The surface covered by the starting binder lay mainly across helices of a tetratricopeptide repeat protein from Cyanophyceae, where a strip of leucine, isoleucine and alanine side chains was bordered by mostly acidic residues. The binder was a 77-residue minibinder with three helices. All structures and changes in binding were computed, not measured.

Target sequence: MVQPKKPISFALTLMLTTLTWGSNSLLAIAKPTQANFTHSKHRLVKPTGRVERKREGSSRFNAITDNTELYPGDLIRPASGVRVRVLCNNGRTEPVPAGVTTGVNAICPPPRTRNRRRRIVRPRLVSPYIPYIISPRATFLLTDKPTLRWHDVTDANSFTMTVRGRGLNWTEEFNREQVCQNRICEVVYPGEPPLQPGVSYKLVIDADTDKSSEEDTTGGLGFKLIEQDEAEEVQAIAQRIREQDLSNELKALALADLYAEYDLIAEAIETLERLEQEEKTAEVYRLLGELYLRIGLFLEAEVQYLEAIKLAAENREELAAAKAGLGEVRYSRGEREEGVALLEEAKAIYQELEDLQRVSELEEKLGELN

Starting binder sequence: MRYRRSRILRFLIRLLRRAAEYRDAEDIREAFERYFDELGLGFGAEEFDFEFDVGEDTTADEMMRALRRMLRYLRRR

Here is the predicted structure of the unmutated complex.
């Protein structure tokens, strides 16, 4: 007996998207510098060497010292071999993970009780100057020759791509006009050096404008090649789905469910996007929105949820699901009032449908945002 | 209920994936029983233009034909 790991549309969307949001840029921008220090209770403590910090909304890291006040949305980058901790605003001292850039909210999670001061969520800003990774992003891979995709950058003439992990540091440069079309850039990884199962890799895109995909503050953007025996199992199941006498859309929904079960998010997205436009239903667009939201691509998620809303028509359940997803996206992007309004609309539809489970989930989410 | 159409579709899609994992009729039957219990037994009588019962002598082919018929039915409406 094989049990499903988790329903794709339910658990993964809710869990992943709430952990990546830091909104310090609005508070930092809007408040006088000296007054803001009285509201931050996180502090850098006991660095053994150089530590850098990037403010949310800033393009660069700057050195900081012991006892520096830290805000939600700050990124902390200790130099190689440096140990450092954060004294969180709850009085606990937490280590900064070595060897990676880490957000303050990941080190010092906000409290969850209602008797505490509400956490102020800073909107995530999307810069047209940062070459954000589209794929592979927060995913396992089925193939050792993935298509590498990233956002085009307005002022760039060339991009330097790096794929790195234990035992691999592959770097290539490409002219923008050779690889970019319609604001998206893509290149196929040649497969040499080969990717190894079990190894964490990261794609880094550096524009010749000194902007980098590393400025994306979303954590967990790496990827891994799936083990060969799991790949063979997935491919066998996928083939049996493709052999069914069903529409391409129904098969794609089942394939995406399969791929998401194995954390093959890039393959799930690709499968659904390969459908012809006239084959895409409200369910397809809603699922694409959930998959993009899961990997923190809010602009892409927004586009998909808007299409799902257009196609939902009389399907009240799909309309509610798409509005809830769009609400989460809009809130994360700084459109706080619109995001809350969409979540309230979705809740009202689920109340109409007497779907008490969904109503409870939305009430909990709305409580977390206030 | 018609207001449960998307939920039924999602469960049938997962059942299709789960059935594609299995080769033996017994395993497919267990998947059908589990997912139909999760959906509730009353929806099927009003949501489909046919009835389907799973018994110990139901073949994998019969279960898969019923599943495809249910999926196609949800897509006609």
């Amino acid at each position: 007996m094989v049990q499903p790991k988790k329903p794709i549309s339910f658990a993964l969307t809710l869990m992943l998207t709430t952990l990546t949001w830091g909104s310090n840029s609005l508070l930092a921008i809007a408040k006088p510098t000296q007054a803001n220090f009285t509201h931050s209770k996180h502090r850098l403590v006991k660095p053994t060497g150089r530590v850098e910090r990037k403010r949310e909304g800033s393009s660069r890291f700057n050195a900081i010292t012991d006892n520096t006040e830290l805000y939600p949305g700050d990124l902390i980058r200790p130099a190689s071999g440096v140990r450092v901790r954060v004294l969180c605003n709850n009085g606990r001292t937490e280590p900064v993970p070595a060897g990676v850039t880490t957000g303050v909210n990941a080190i010092c999670p906000p409290p969850r009780t209602r008797n505490r001061r509400r956490r102020i969520v800073r909107p995530r800003l999307v810069s047209p100057y940062i070459p954000y990774i589209i794929s592979p992003r927060a995913t396992f891979l089925l193939t050792d020759k993935p298509t590498l995709r990233w956002h085009d950058v307005t002022d760039a003439n060339s991009f330097t791509m790096t794929v790195r992990g234990r035992g691999l540091n592959w770097t290539e440069e490409f002219n923008r006009e050779q690889v970019c079309q319609n604001r998206i850039c893509e290149v196929v990884y040649p497969g040499e050096p080969p990717l190894q199962p079990g190894v964490s890799y990261k794609l880094v895109i550096d524009a010749d404008t000194d902007k980098s995909s590393e400025e994306d503050t979303t954590g967990g953007l790496g990827f891994k090649l799936i083990e060969q025996d799991e790949a063979e199992e997935v491919q066998a199941i996928a083939q049996r789905i493709r052999e069914q006498d069903l529409s391409n859309e129904l098969k794609a929904l089942a394939l995406a469910d399969l791929y998401a079960e194995y954390d093959l998010i890039a393959e799930a997205i690709e499968t659904l996007e390969r459908l012809e436009q006239e084959e895409k239903t409200a369910e397809v667009y809603r699922l694409l929105g959930e998959l993009y939201l899961r990997i923190g691509l809010f602009l892409e998620a927004e586009v998909q949820y808007l299409e799902a809303i257009k196609l939902a028509a009389e399907n009240r359940e799909e309309l509610a699901a798409a509005k809830a997803g769009l609400g989460e996206v809009r809130y994360s992007r700084g459109e706080r009032e619109e995001g809350v309004a969409l979540l309230e609309e979705a809740k009202a539809i689920y109340q109409e449908l007497e779907d008490l489970q969904r109503v409870s989930e939305l009430e909990e989410k709305l409580g977390e945002l206030n | 209920m018609r207001y449960r159409r998307s939920r039924i579709l999602r469960f049938l899609i997962r059942l299709l994936r789960r059935a594609a994992e299995y080769r033996d009729a017994e395993d497919i039957r267990e998947a059908f029983e589990r997912y139909f219990d999760e959906l509730g037994l009353g929806f099927g009588a009003e949501e489909f233009d046919f009835e389907f019962d799973v018994g110990e002598d139901t073949t994998a082919d019969e279960m898969m034909r019923a599943l495809r018929r249910m999926l196609r039915y949800l897509r006609r409406r």

Binder helix 1 ran along the strip, setting I13, L16 and A20 against target L250, L253, A254 and I241. At its edges, binder S6 hydrogen-bonded to target E283, N315 and E318, and binder R17 paired with target D257 and E261. Helix 3 added binder R68, L71, R72 and R75 around target Q244 to L250. Each design below was made from, and compared with, the best one so far, called the parent.

## Design 1: Y22F/R72Y

Binder Y22, in a loop, had no steady target contact, while R72 in helix 3 made a salt bridge and a backbone hydrogen bond to target D245. Much weaker binding was computed for Y22F/R72Y, and the parent was kept.

The variant could not be placed reliably on the target, so no contacts explained the loss. A rigid ring may fit poorly beside target D245, but neither substitution was tested alone.

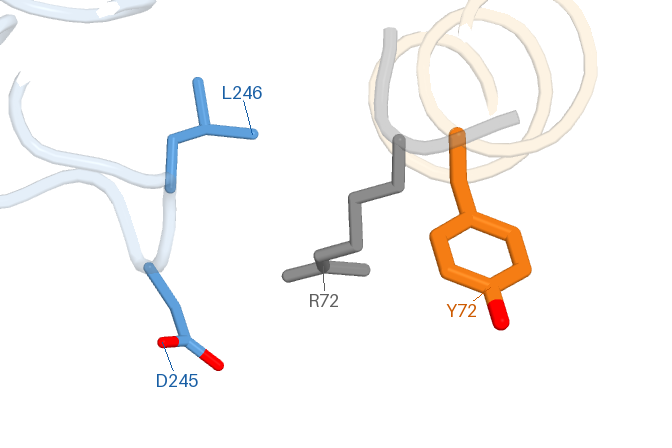
R72Y overlaid on the parent's pose near target D245 and L246, with the old side chain gray, the new one orange and target residues blue. Only one of the repeated predictions is pictured each time, with dashes for its possible hydrogen bonds; a bond that most other predictions lack is treated as absent in the text.

## Design 2: R17A/E21D

In helix 1, binder R17 formed salt bridges with target D257 and E261 and lay against L258; binder E21 rested on target I237. Under R17A/E21D, interaction with the target was predicted to be disfavoured, and the pair was dropped.

The binder adopted a different pose, with A17 against target I237, R240 and I241, and D21 only grazing R240. Losing two salt bridges was a plausible cause, although the shorter side chain at 21 may have contributed.

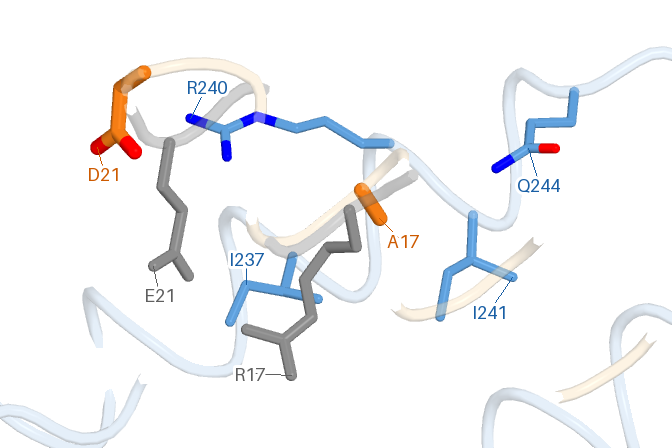
R17A/E21D near target I237, R240, I241 and Q244, with the parent overlaid on the new pose.

## Design 3: R10F/A20M

Binder R10, in helix 1, paired with target E317 and E318 but also sat near the like charges of R286 and R358. Further along, binder A20 touched target I241 and made a backbone hydrogen bond to R240. The predicted effect of R10F/A20M on affinity was beneficial, and this design became the parent.

In a new pose, binder F10 lay against target L27, L253 and E283. Binder M20 kept the hydrogen bond and packed against target R240, I241 and Q244. Relief of charge repulsion and greater burial of nonpolar surface probably outweighed the lost salt bridges, though the credit could not be divided.

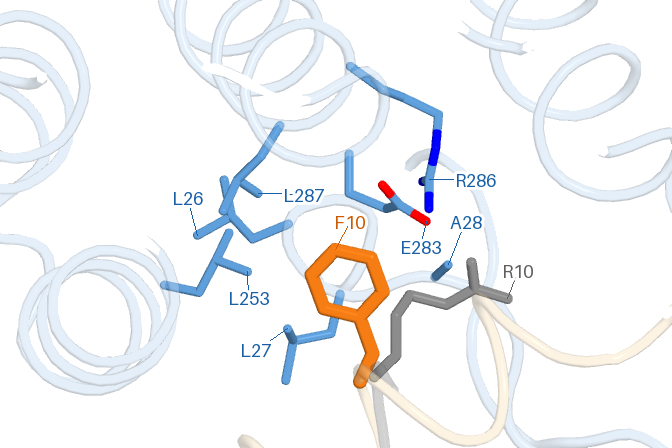
R10F near target L27, L253, E283 and R286, with the parent overlaid on the new pose.

## Design 4: G44H/G55A

Binder G44 and G55 were loop residues without lasting target contacts. Modelled against the target, G44H/G55A showed about the same affinity, and the parent stayed.

Neither new side chain engaged the target. The pose shifted and binder R17 gained packing against target D257, without evident benefit.

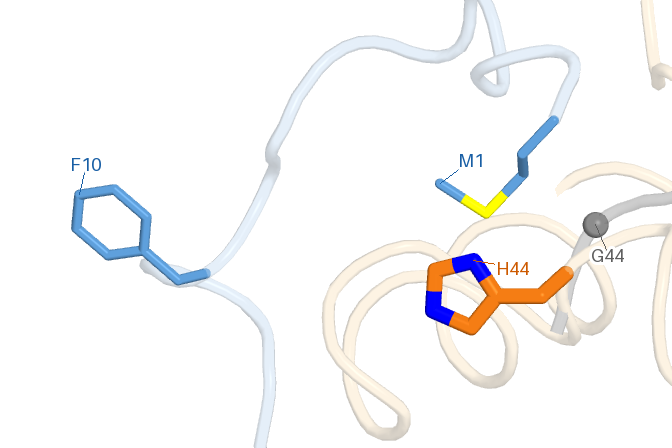
G44H with target M1 and F10.

## Design 5: F43K/M64T

Binder F43, in a loop, had no steady partner on the target, and M64 in helix 3 only brushed target Q244. Modelling F43K/M64T suggested essentially unchanged binding, so neither substitution was retained.

Despite a shift in pose, binder K43 found no partner and T64 still brushed target Q244. Both positions appeared to contribute little to the interface.

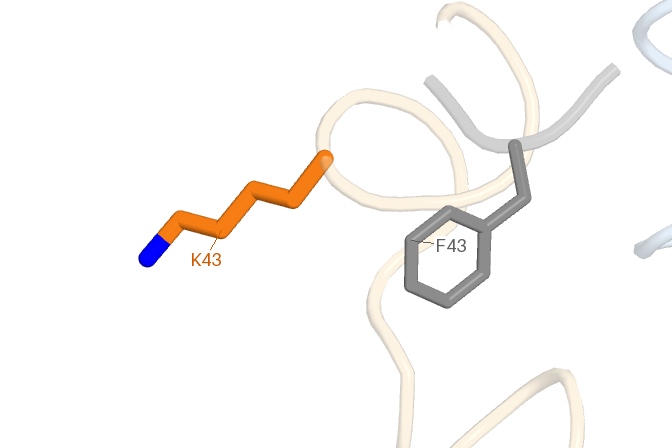
F43K, with the parent overlaid on the new pose and no target residue near enough to draw.

## Design 6: R14S/E21M

In the parent's helix 1, R14 formed a salt bridge with target D257, and E21 rested on target I237. Tighter binding was computed for R14S/E21M, which became the parent.

Binder S14 scarcely reached target D257, but M21 nestled among target P97, A106 and I237. As the pose shifted, binder I13 left target L250, I13 and R17 packed against target D257, and binder Y22 hydrogen-bonded to the backbone of target P95. Methionine probably suited its nonpolar surroundings better than an acid, and the small serine may have let the helix settle. Their separate effects were unresolved.

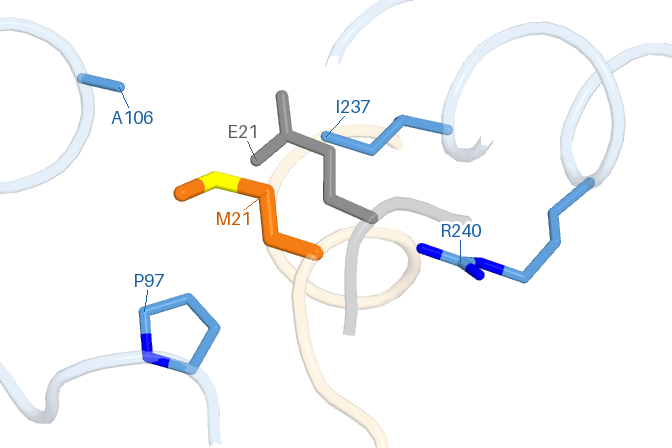
E21M with target P97, A106, I237 and R240.

## Design 7: A31F/R72N

Binder A31 in helix 2 made no regular target contact, while R72 still held target D245 by a salt bridge and a hydrogen bond. Under A31F/R72N, the interaction was expected to be largely unaffected, and the parent was kept.

Binder F31 grazed target E94, and N72 only skimmed target D245, L246 and L250. In the shifted pose, binder D24 and R34 lost salt bridges, while R4 and Y35 gained hydrogen bonds to the target's L353 backbone and E94, respectively. The link to D245 thus seemed replaceable, and its loss alone was unlikely to explain design 1.

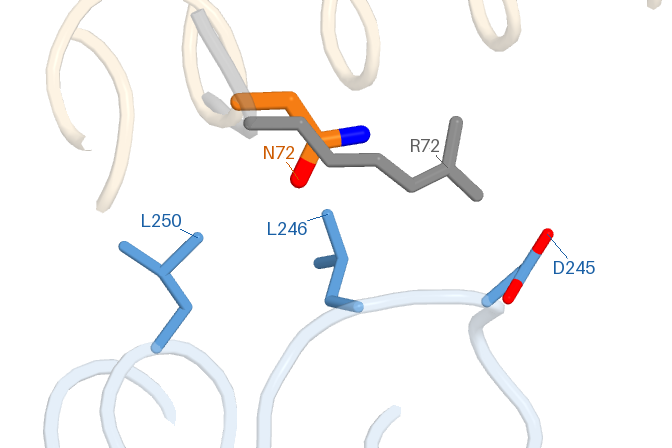
R72N with target D245, L246 and L250.

## Design 8: L41E/G44D

Neither binder L41 in helix 2 nor G44 in the following loop touched the target consistently. No appreciable effect on affinity was expected from L41E/G44D, and it was not carried forward.

The pose shifted, but both acids remained without target partners, which probably explained why the added charge mattered so little.

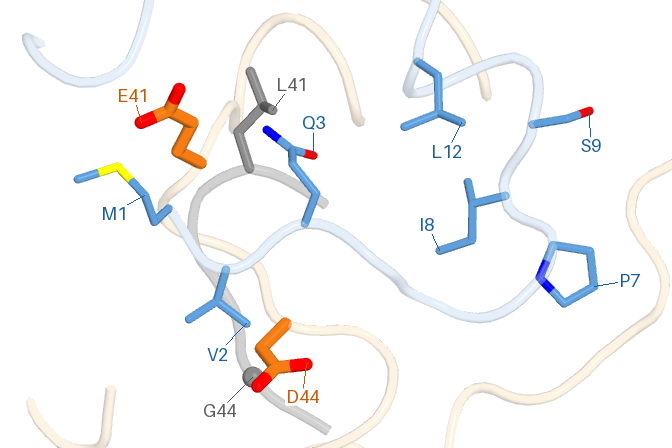
L41E/G44D with target residues including V2, Q3, P7, I8 and L12.

## Design 9: L41A/G42A

Binder L41 and its helix 2 neighbour G42 both lacked stable target contacts. Evaluated against the target, L41A/G42A gave no real change in predicted affinity, leaving the parent in place.

Binder A41 lightly touched target L12 and L16, and A42 stayed uninvolved. A shift in pose added packing between binder R7 and target E317, apparently too little to matter.

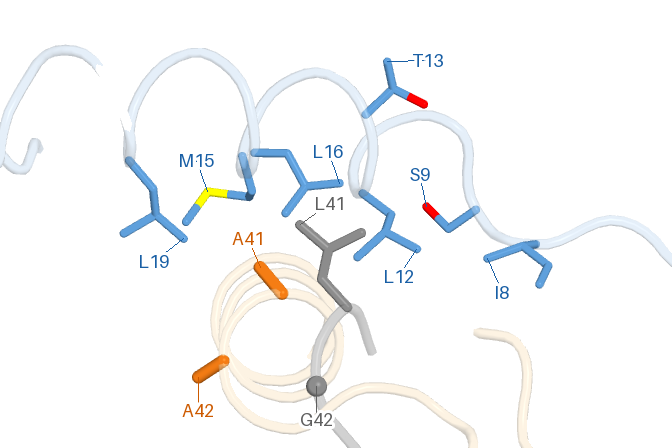
L41A/G42A with target residues including I8, L12, T13 and L16.

## Design 10: R29H/D37E

Binder R29 and D37, both in helix 2, had no persistent target partners. Calculations on R29H/D37E suggested much the same binding, and the parent stayed.

Binder E37 reached target I8, H29 made no steady contact, and Y22 lost its hydrogen bond to target P95 as the pose shifted. These changes may have been minor or may have cancelled.

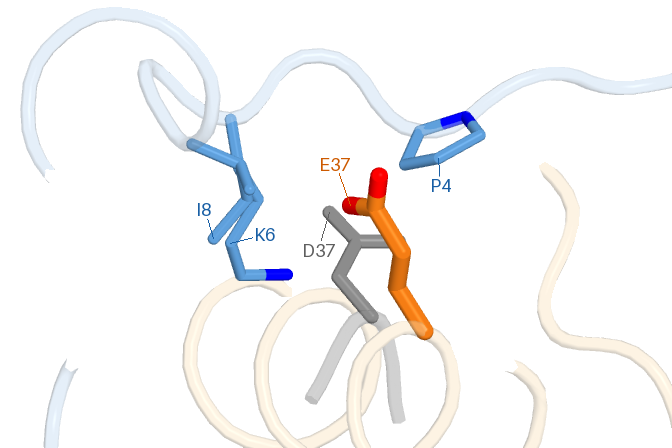
D37E with target P4, K6 and I8.

## Design 11: I13S/F52W

Binder I13, midway along helix 1, packed against target L253, A254 and D257; F52, in a binder loop, had no steady target contact. Far weaker binding was computed for I13S/F52W, and it was discarded.

No dependable pose emerged. A small polar serine probably left the hydrophobic strip poorly covered, although the bulkier tryptophan could also have disturbed the binder's fold.

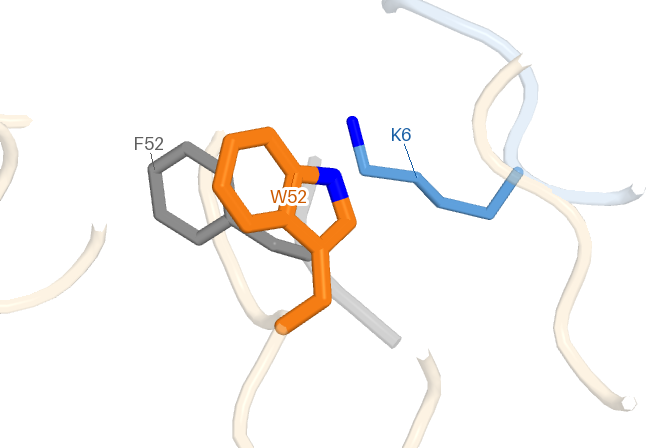
F52W overlaid on the parent's pose, with target K6.

## Design 12: Y3E/E26M

Binder Y3, in the N-terminal loop, leaned on target L353, and E26 in helix 2 formed a salt bridge with target R83. Under Y3E/E26M, the interaction was predicted to be strongly disfavoured, so the parent was kept.

The binder took a different pose, in which E3 still touched target L353 but M26 had no partner. The lost salt bridge, an acid placed against a leucine, or both could have been responsible.

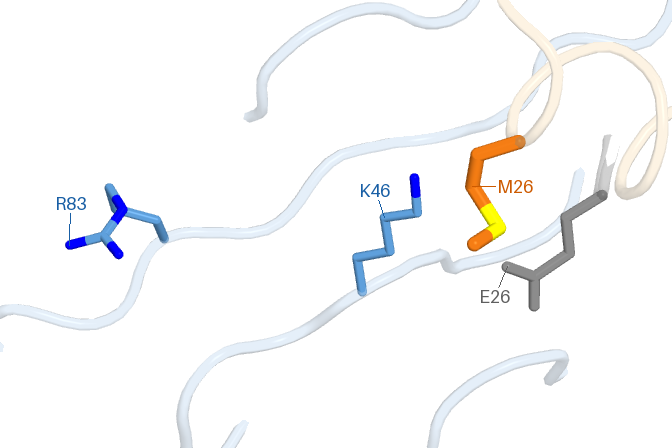
E26M with target K46 and R83.

## Design 13: R18D/R29L

Binder R18 in helix 1 made glancing contact with target E94, A106, I107 and P109, while R29 in helix 2 had no steady partner. The predicted effect of R18D/R29L on affinity was severely detrimental, and the pair was dropped.

Binder D18 merely grazed target A11, and L29 remained uninvolved. With the pose shifted, binder S6 gained packing against target E318, but M21 lost target A106 and Y22 lost target P95. Aspartate may have been repelled by target E94, loosening this end of the helix, though a contribution from R29L could not be excluded.

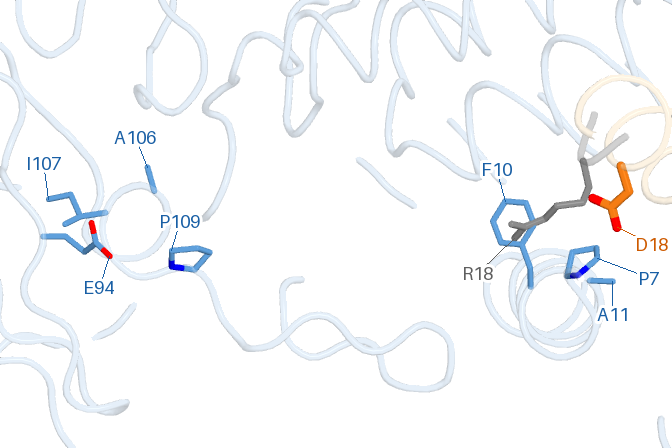
R18D with target residues including A11, E94, A106, I107 and P109.

## Design 14: F11Y/E30A

Binder F11 in helix 1 had no sustained target contact, and E30 in helix 2 paired with target R85. Modelled against the target, F11Y/E30A showed about the same affinity and was not retained.

Neither new residue engaged the target, and binder Y22 lost its hydrogen bond to target P95 in the shifted pose. Both that bond and the R85 salt bridge appeared dispensable.

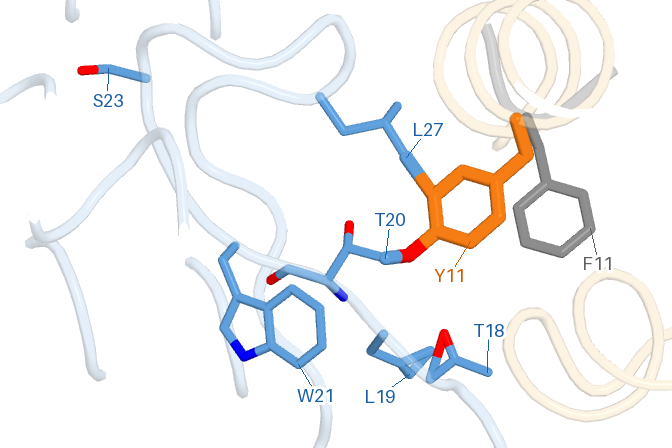
F11Y with target residues including L19, W21, S23 and L27.

## What the predictions favoured

The best design was design 6, carrying R10F/R14S/A20M/E21M relative to the start. It was predicted to bind far better than the starting binder, with a confidently modelled interface.

Final binder sequence: MRYRRSRILFFLISLLRRAMMYRDAEDIREAFERYFDELGLGFGAEEFDFEFDVGEDTTADEMMRALRRMLRYLRRR

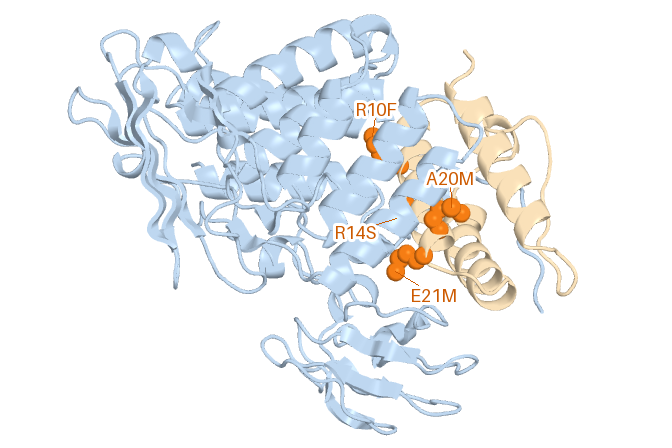
The final complex, with the target pale blue, the binder pale orange and the side chains that differ from the start as orange spheres.

The predictions favoured a nonpolar face on binder helix 1: an aromatic ring at 10 and isoleucine at 13 over target L253, and methionines at 20 and 21 reaching target I241 and I237. Polar binder residues flanked this face, with S6 hydrogen-bonding to target E283, N315 and E318, and R17 pairing with target D257 and E261. Binder R68, L71 and R75 covered target L246 and L250 but, like S6, were never varied.

Because substitutions came in pairs, each individual preference remained an inference. The predictions argued against shrinking binder I13 or R17, placing acids at 3 or 18, removing the E26 salt bridge to target R83, or combining Y22F with R72Y. They were largely indifferent to the substitutions tried at binder positions 11, 30, 31, 37, 41 to 44, 55 and 64.